Mutations in a minibinder designed against a DUF2283 domain protein

The target was a DUF2283 domain-containing protein from unclassified Methanosarcinaceae, and the sequence used may represent a single domain of it.

Target sequence: MKSIELAPDSINYDLECDCLSVQFIDGKYEFSKEIGSVILDFGTELDGDTLVPLGFEIIDASTVFGCKKSSLTKNFLREMSIRLKISDKIVLSIQLMTLVRNQKLEKSVNAIGVNSSNIPGIDLGFNASGIGSVTA

Starting sequence of the 85-residue binder: QTFSDAGGNKSEIYRYLYERMKELVKEKSGKEEPDLKIVRQLTYLAFLYAKDHSGKAIEEVINIMQDLLRNNSEEEAVEKAEELV

Structure prediction before any mutation:
């Protein structure tokens, strides 16, 4: 598994919409797959023809993670770890750590779907740490 | 800007619009899986429209998006929807 470090500005949360979006790899968008509560985006790398995951979006994110909306804002969100494995199934794990009254709160979302579009094998990790602390 | 009289929580309105936009784009394309990029773009624009207008704006904007999708390509419908906000 290859792991990629995400820049802090790759993670965006719109409080009014309760929509969390995360950008992984820059590329030309081609299609999305809705897997459970997660909309996963795919496209082609800018300098090639390799299909890569571009990012994801979660609508109703506070309900999906089971936390307060404020916990998803950069005031409190600190870390996020994503694992995406695609073979005959699409397996997505999203873990986050946020602060509630100066204590760590960990939440996760796991989604599994069928690889109906025959996406080539993918086994990637994405990590963001120091969220909020680097925007001070 | 401020928005509270459309019948509930703003995120519930966003979720409702998302599901309605999926239906409209699916109708336009005739495909089982609509283009979710178009769906999300229209959803956000519909949300902004409804947020800036009172009461009945939700059903009004759904009708507007339906008309835009029926009379234009999906991408052109998004462009014209952007002009509304």
């Amino acid at each position: 598994m290859k792991s990629i470090e995400l820049a802090p500005d790759s993670i965006n949360y719109d409080l009014e919409c309760d929509c969390l979006s995360v950008q992984f790899i820059d590329g030309k968008y081609e299609f999305s797959k809705e897997i459970g509560s997660v909309i996963l985006d795919f496209g082609t790398e800018l300098d090639g023809d390799t299909l890569v995951p571009l990012g994801f979006e979660i609508i109703d994110a506070s309900t999906v993670f089971g936390c307060k909306k404020s916990s998803l804002t950069k005031n409190f969100l600190r870390e996020m770890s994503i694992r995406l494995k695609i073979s005959d199934k699409i397996v997505l794990s999203i873990q986050l750590m946020t602060l509630v009254r100066n204590q760590k709160l960990e939440k996760s979302v796991n989604a599994i779907g069928v690889n109906s579009s025959n996406i080539p094998g993918i086994d990637l990790g994405f990590n963001a740490s120091g969220i909020g602390s680097v925007t001070a | 800007q401020t928005f509270s009289d459309a019948g509930g929580n703003k995120s519930e309105i966003y979720r409702y619009l998302y599901e309605r936009m999926k239906e409209l784009v699916k109708e336009k394309s005739g495909k089982e899986e609509p283009d979710l990029k178009i769906v999300r773009q229209l959803t956000y624009l519909a949300f902004l429209y409804a947020k800036d207008h009172s009461g009945k704006a939700i059903e009004e904007v759904i009708n507007i998006m339906q008309d835009l999708l029926r009379n234009n390509s999906e991408e052109e419908a998004v462009e014209k929807a952007e002009e509304l906000v």

The site on the target comprised strand residues D18, Y29, S32, K33, E34, I39, D41, E57 and I59, loop residues E16, C17, D60 and S116, and helical K69. It combined many acidic groups with the nonpolar side chains of C17, I39 and I59, and the binder faced it mainly with helices 1 and 2. All structures and binding changes described here were computed, not observed. Below, mutated positions belong to the binder, and their contact partners to the target.

Step 1 changed K to P at position 10, in helix 1, and G to D at position 55, in a loop. K10 had lain against target E16 in a salt bridge, while G55 had no stable target contact. The net prediction was improved binding. P10 only grazed E16, and D55 made no lasting contact, so the interface did not explain the gain. Proline may have steadied the start of the helix, though neither mutation was tested alone. Both were carried forward in the running best.

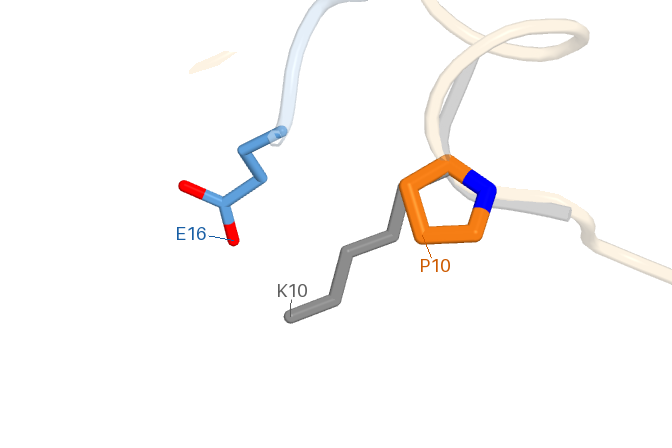
K to P at binder position 10 beside target E16, with the old side chain gray, the new one orange and target residues blue. Only one of the repeated predictions is pictured each time, with dashes for its possible hydrogen bonds; only those that persist from model to model count as bonds in the text.

Step 2 changed Y to S at position 18, in helix 1, and L to D at position 36, in helix 2. Y18 had hydrogen-bonded to E34 and rested against E34, I39 and I59, and L36 had touched S32 and E34. Relative to the running best, the variant greatly reduced predicted binding. It could not be placed reliably on the target. Losing the ring and putting a carboxylate near E34 were both plausible causes.

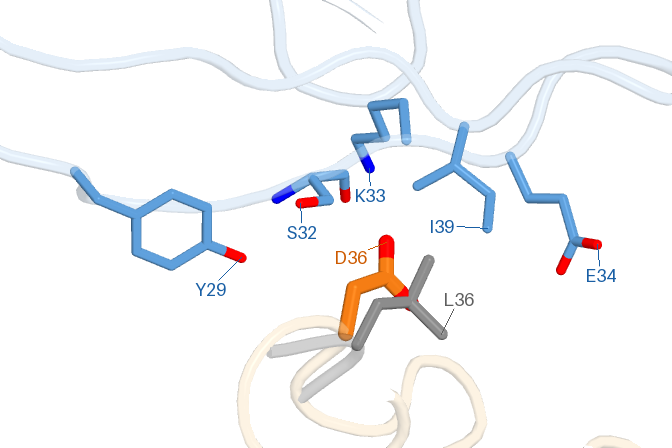
L to D at binder position 36 near target S32, K33 and E34, with the variant laid onto the earlier pose.

Step 3 changed Y to F at position 14 and Y to H at position 18, both in helix 1. Y14 had covered C17 and I59, and Y18 had spanned E34, I39 and I59. This variant was predicted to associate less readily than the running best. F14 kept the tyrosine's partners, but H18 retained only I59, and binder R40 lost its contacts with S32 and I39. Histidine was probably too short to bridge the site, although a cost from F14 could not be excluded.

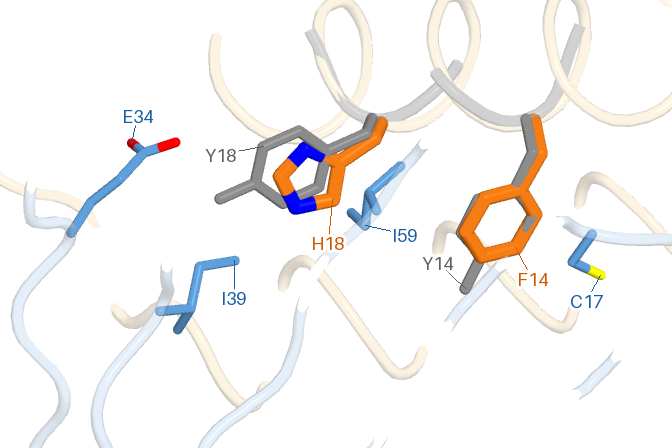
Y to H at binder position 18 and Y to F at position 14, with target C17, E34, I39 and I59.

Step 4 changed P to H at position 10, which had skimmed E16, and Y to L at position 14, which had lain over C17 and I59. The expected effect was much weaker binding. H10 and L14 kept the same partners, and binder K51 even gained a salt bridge to E16, so the contacts offered no clear explanation. Leucine may have covered the nonpolar patch less well than a flat ring.

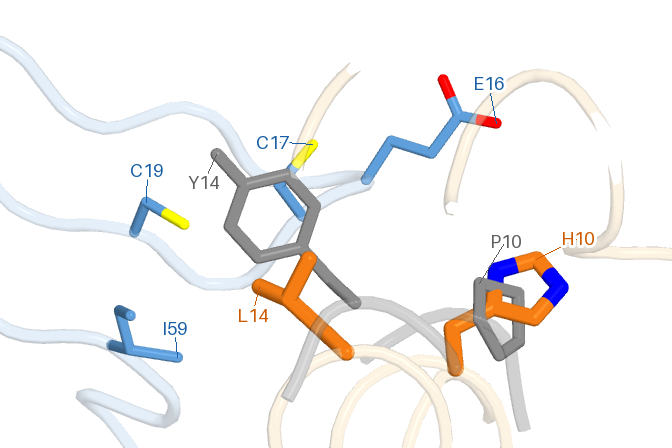
Y to L at binder position 14 and P to H at position 10, with target E16, C17, C19 and I59.

Step 5 changed Y to W at position 14 and R to K at position 15. Y14 had touched C17 and I59, while its helix neighbor R15 had leaned on I59 and paired with D60. With these mutations, the modelled complex weakened greatly. W14 additionally reached C19, and K15 kept the salt bridge but left I59. Binder E12 came near the like-charged D60, and binder Y18 no longer rested against E34. The larger ring may have displaced the helix, or lysine may have lacked arginine's breadth.

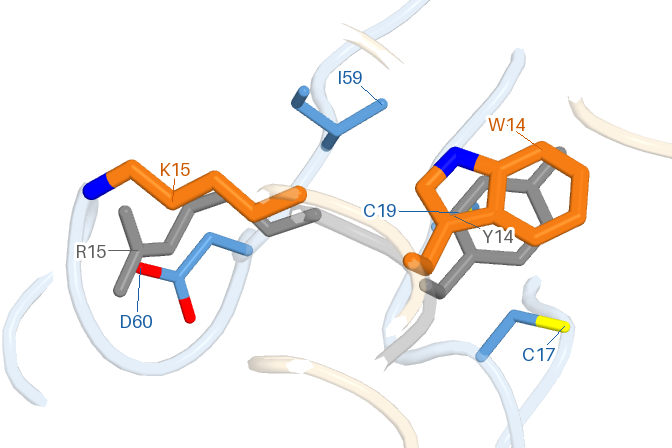
Y to W at binder position 14 and R to K at position 15, with target C17, C19, I59 and D60.

Step 6 changed S to T at position 11, in helix 1, and R to K at position 40, in helix 2. S11 had touched D18 and hydrogen-bonded to K69. R40 had hydrogen-bonded to S32, lain against I39 and formed salt bridges with D41 and E57. The computed verdict was a loss. T11 kept the K69 bond but left D18, and K40 lost only the S32 bond. Binder R15 exchanged its D60 salt bridge for a hydrogen bond to the I59 backbone. Lysine probably could not match arginine's spread of hydrogen-bond donors, and branched threonine may have crowded the interface.

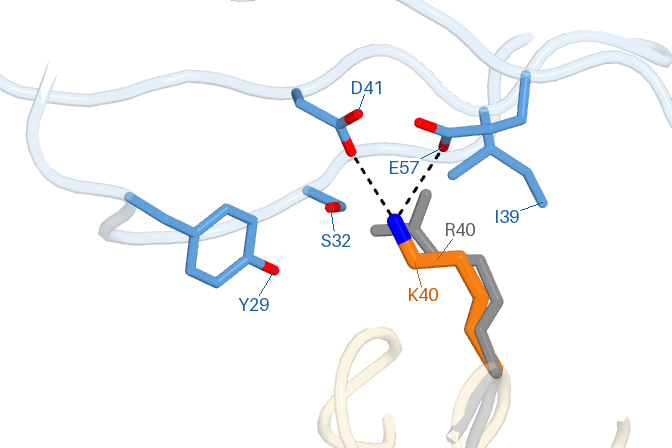
R to K at binder position 40, with target Y29, S32, I39, D41 and E57.

Step 7 changed L to Q at position 36 and F to Y at position 47, both in helix 2. L36 had sat against S32 and E34, and F47 against E16 and C17. Overall, the prediction was far poorer binding. The binder adopted a different pose, in which Q36 had no stable partner and Y47 touched I39 and hydrogen-bonded to E57. Added polarity at either position may have disfavored the original arrangement.

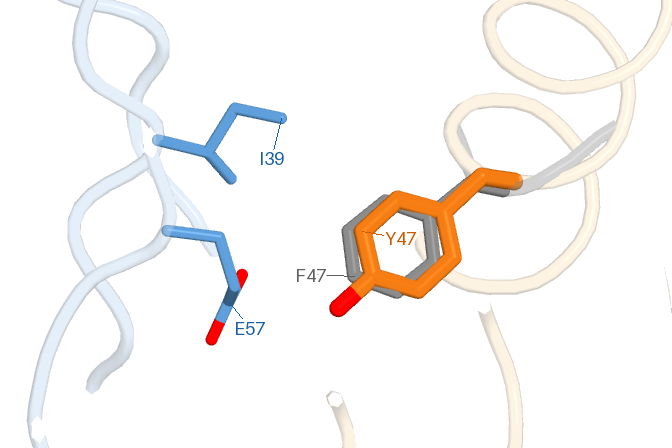
F to Y at binder position 47 near target I39 and E57, with the old binder laid onto the new pose.

Step 8 changed P to Y at position 10, next to E16, and K to R at position 22, where the helix 1 lysine had formed a salt bridge with E34. The variant did essentially nothing to predicted binding. R22 kept the salt bridge, and Y10 settled against E16. Binder S11 and K51 also gained contacts with E16, while binder Y18 no longer lay against E34. Either positive residue appeared to serve at position 22, but the running best was retained.

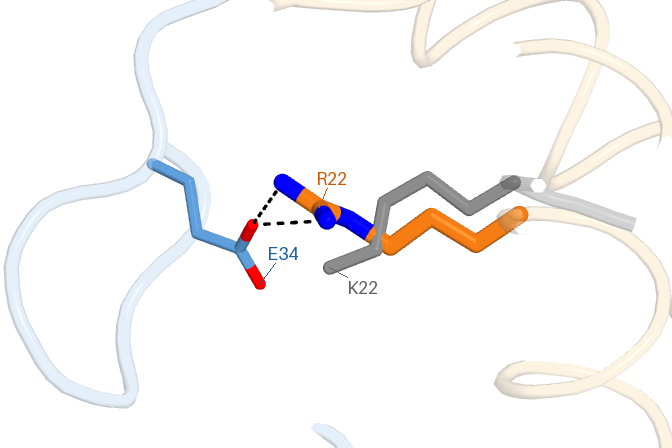
K to R at binder position 22 beside target E34.

Step 9 changed K to R at position 37 and F to A at position 47, both in helix 2. K37 had rested on Y29, and F47 on E16 and C17. The target was expected to bind this variant less readily than the running best. R37 still met Y29, whereas A47 had no lasting contact. The missing phenyl ring was the likelier cause, though it was not isolated.

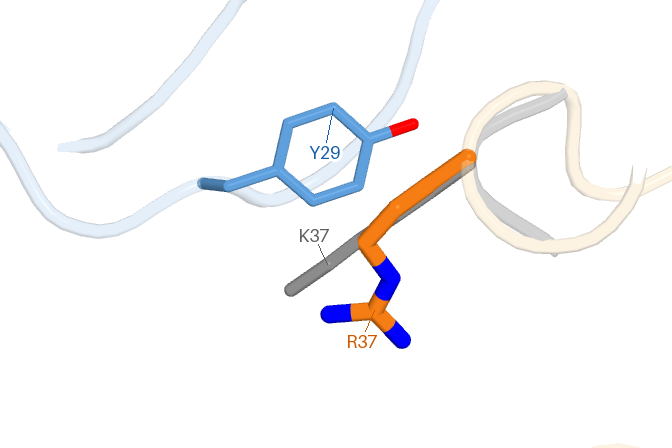
K to R at binder position 37 beside target Y29.

Step 10 changed P to K at position 10 and D to Y at loop position 35. The old residues had only brushed E16 and Y29, respectively. The predicted effect was much weaker binding. K10 did not recover its original salt bridge, Y35 merely grazed Y29 and E30, and binder F47 lost touch with E16. These small shifts hardly explained the loss. Aspartate often caps a helix, so the binder's own structure may have suffered.

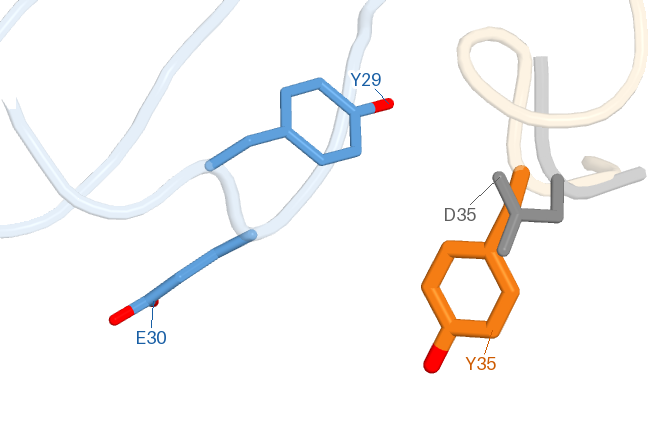
D to Y at binder position 35 near target Y29 and E30.

Step 11 changed Y to E at position 14, which had covered C17 and I59, and L to M at position 36, which had met S32 and E34. As a result, the computed complex weakened sharply. No reliable binding arrangement emerged. A carboxylate on a nonpolar patch flanked by target D18 and D60 seemed more disruptive than the conservative methionine, though their effects were not separated.

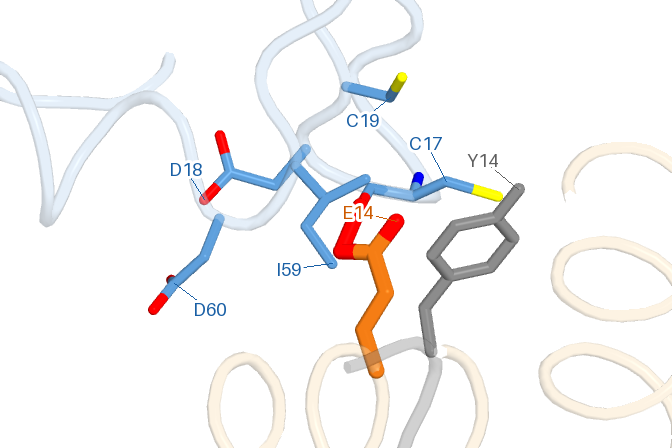
Y to E at binder position 14, with target C17, D18, C19, I59 and D60.

Step 12 changed Y to W at position 14 and F to A at position 47. Both old rings had touched C17, with Y14 also reaching I59 and F47 reaching E16. The verdict in the model was a large loss. The binder's placement became uncertain. Each mutation had already appeared in a variant with poorer predicted binding, which suggested that the original rings suited the surface around C17.

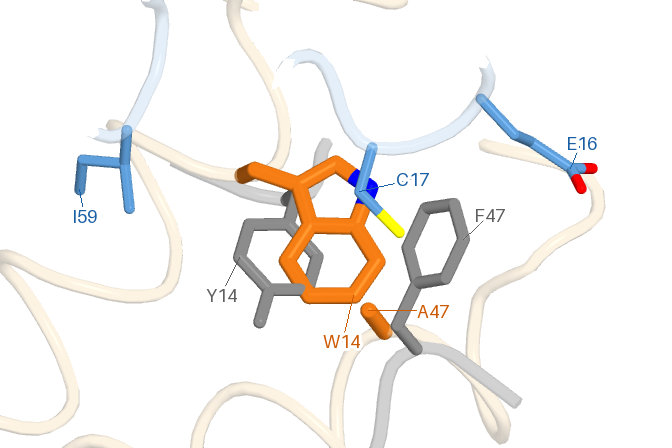
Y to W at binder position 14 and F to A at position 47, with target E16, C17 and I59.

Step 13 changed S to G at position 11 and I to V at position 62, in helix 3. S11 had contacted D18 and hydrogen-bonded to K69, while I62 had no stable target partner. The net prediction was improved binding. G11 formed a backbone-to-backbone hydrogen bond with E16. Binder N9 regained a hydrogen bond to K69, and binder P10 and K51 settled against E16. Removing the side chain probably let helix 1 approach this loop more closely, although V62, still without target contact, may have contributed through the fold. Both mutations joined the running best.

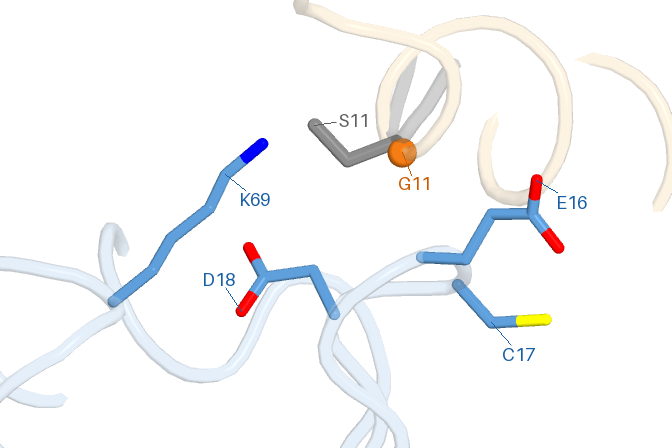
S to G at binder position 11, with target E16, C17, D18 and K69.

Step 14 changed P to A at position 10, which now lay against E16, and G to A at position 11, which had bonded to its backbone. Relative to the new running best, the variant reduced predicted binding. A10 still met E16, but A11 lost the backbone bond and only grazed E16, C17, D18 and K69. Binder N9, R15 and K51 lost contacts with K69, I59 and E16, respectively. Even a methyl group at position 11 may have hindered close approach, though losing proline could also have mattered.

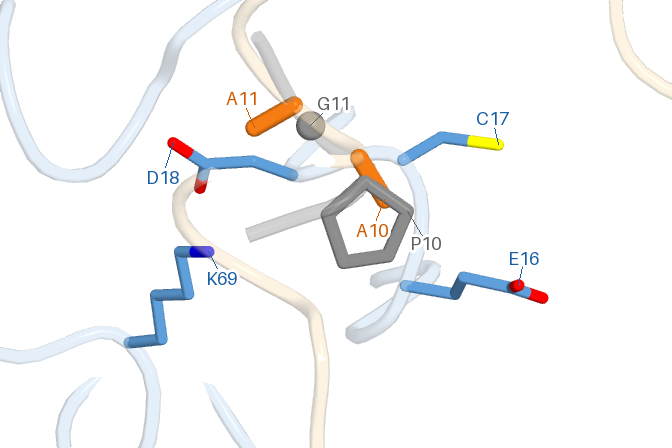
G to A at binder position 11 and P to A at position 10, with target E16, C17, D18 and K69.

Step 15 changed F to Q at loop position 3 and R to M at position 15. F3 had brushed E16, and R15 had lain against I59 and D60. The variant was predicted to associate far less readily than the running best. Its position on the target was not resolved with confidence. Methionine removed a positive charge beside D60, a plausible cause, but a role for F3 remained possible.

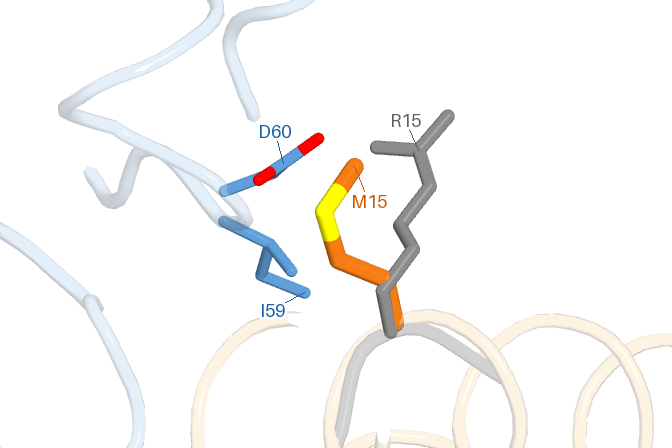
R to M at binder position 15 near target I59 and D60, with the variant laid onto the earlier pose.

Step 16 changed E to G at loop position 33 and L to A at position 36. Binder E33 had formed a salt bridge with target K33, and L36 had rested against S32 and E34. The expected effect was much weaker binding. No dependable pose was obtained. Trimming both side chains probably removed the binder's hold on this strand, and glycine may have loosened the loop.

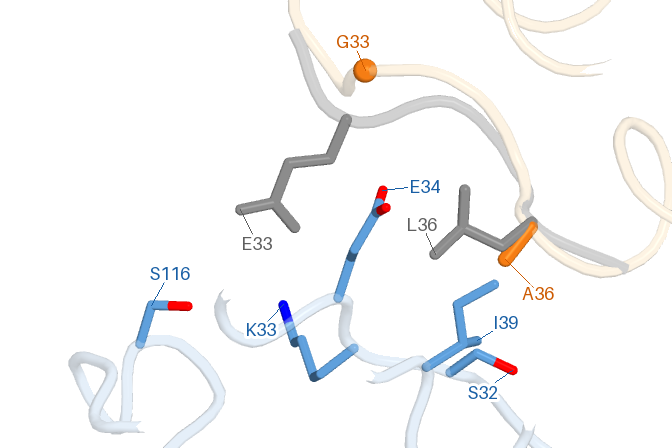
L to A at binder position 36 and E to G at position 33 near target S32, K33 and E34, with the variant laid onto the earlier pose.

The best design overall came from step 13 and carried P10, G11, D55 and V62. Its predicted binding was far better than that of the starting design, and its interface was modelled with confidence.

Final sequence: QTFSDAGGNPGEIYRYLYERMKELVKEKSGKEEPDLKIVRQLTYLAFLYAKDHSDKAIEEVVNIMQDLLRNNSEEEAVEKAEELV

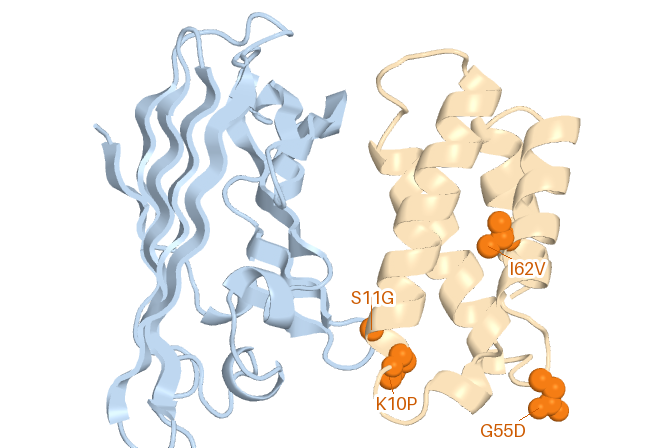
The final complex, with the target pale blue, the binder pale orange and side chains that differ from the start as orange spheres.

Because mutations came in pairs, preferences at single positions remained inferences. The predictions favored a binder that covered target C17, I39 and I59 with the aromatic rings of Y14, Y18 and F47, with Y18 also hydrogen-bonding to E34 and the unvaried Y44 adding contact with C17. They favored arginine at position 15 beside I59 and D60, arginine at position 40 among S32, D41 and E57, and lysine or arginine at position 22 opposite E34. Leucine at position 36 and glutamate at position 33 held the target strand from S32 to E34. Near target E16, glycine was preferred at position 11, following proline at position 10, where tyrosine also appeared tolerated. The predictions argued against shrinking or enlarging the central rings, replacing L36, swapping the interface arginines for lysine or methionine, adding bulk at position 11, and introducing negative charge against this already acidic surface.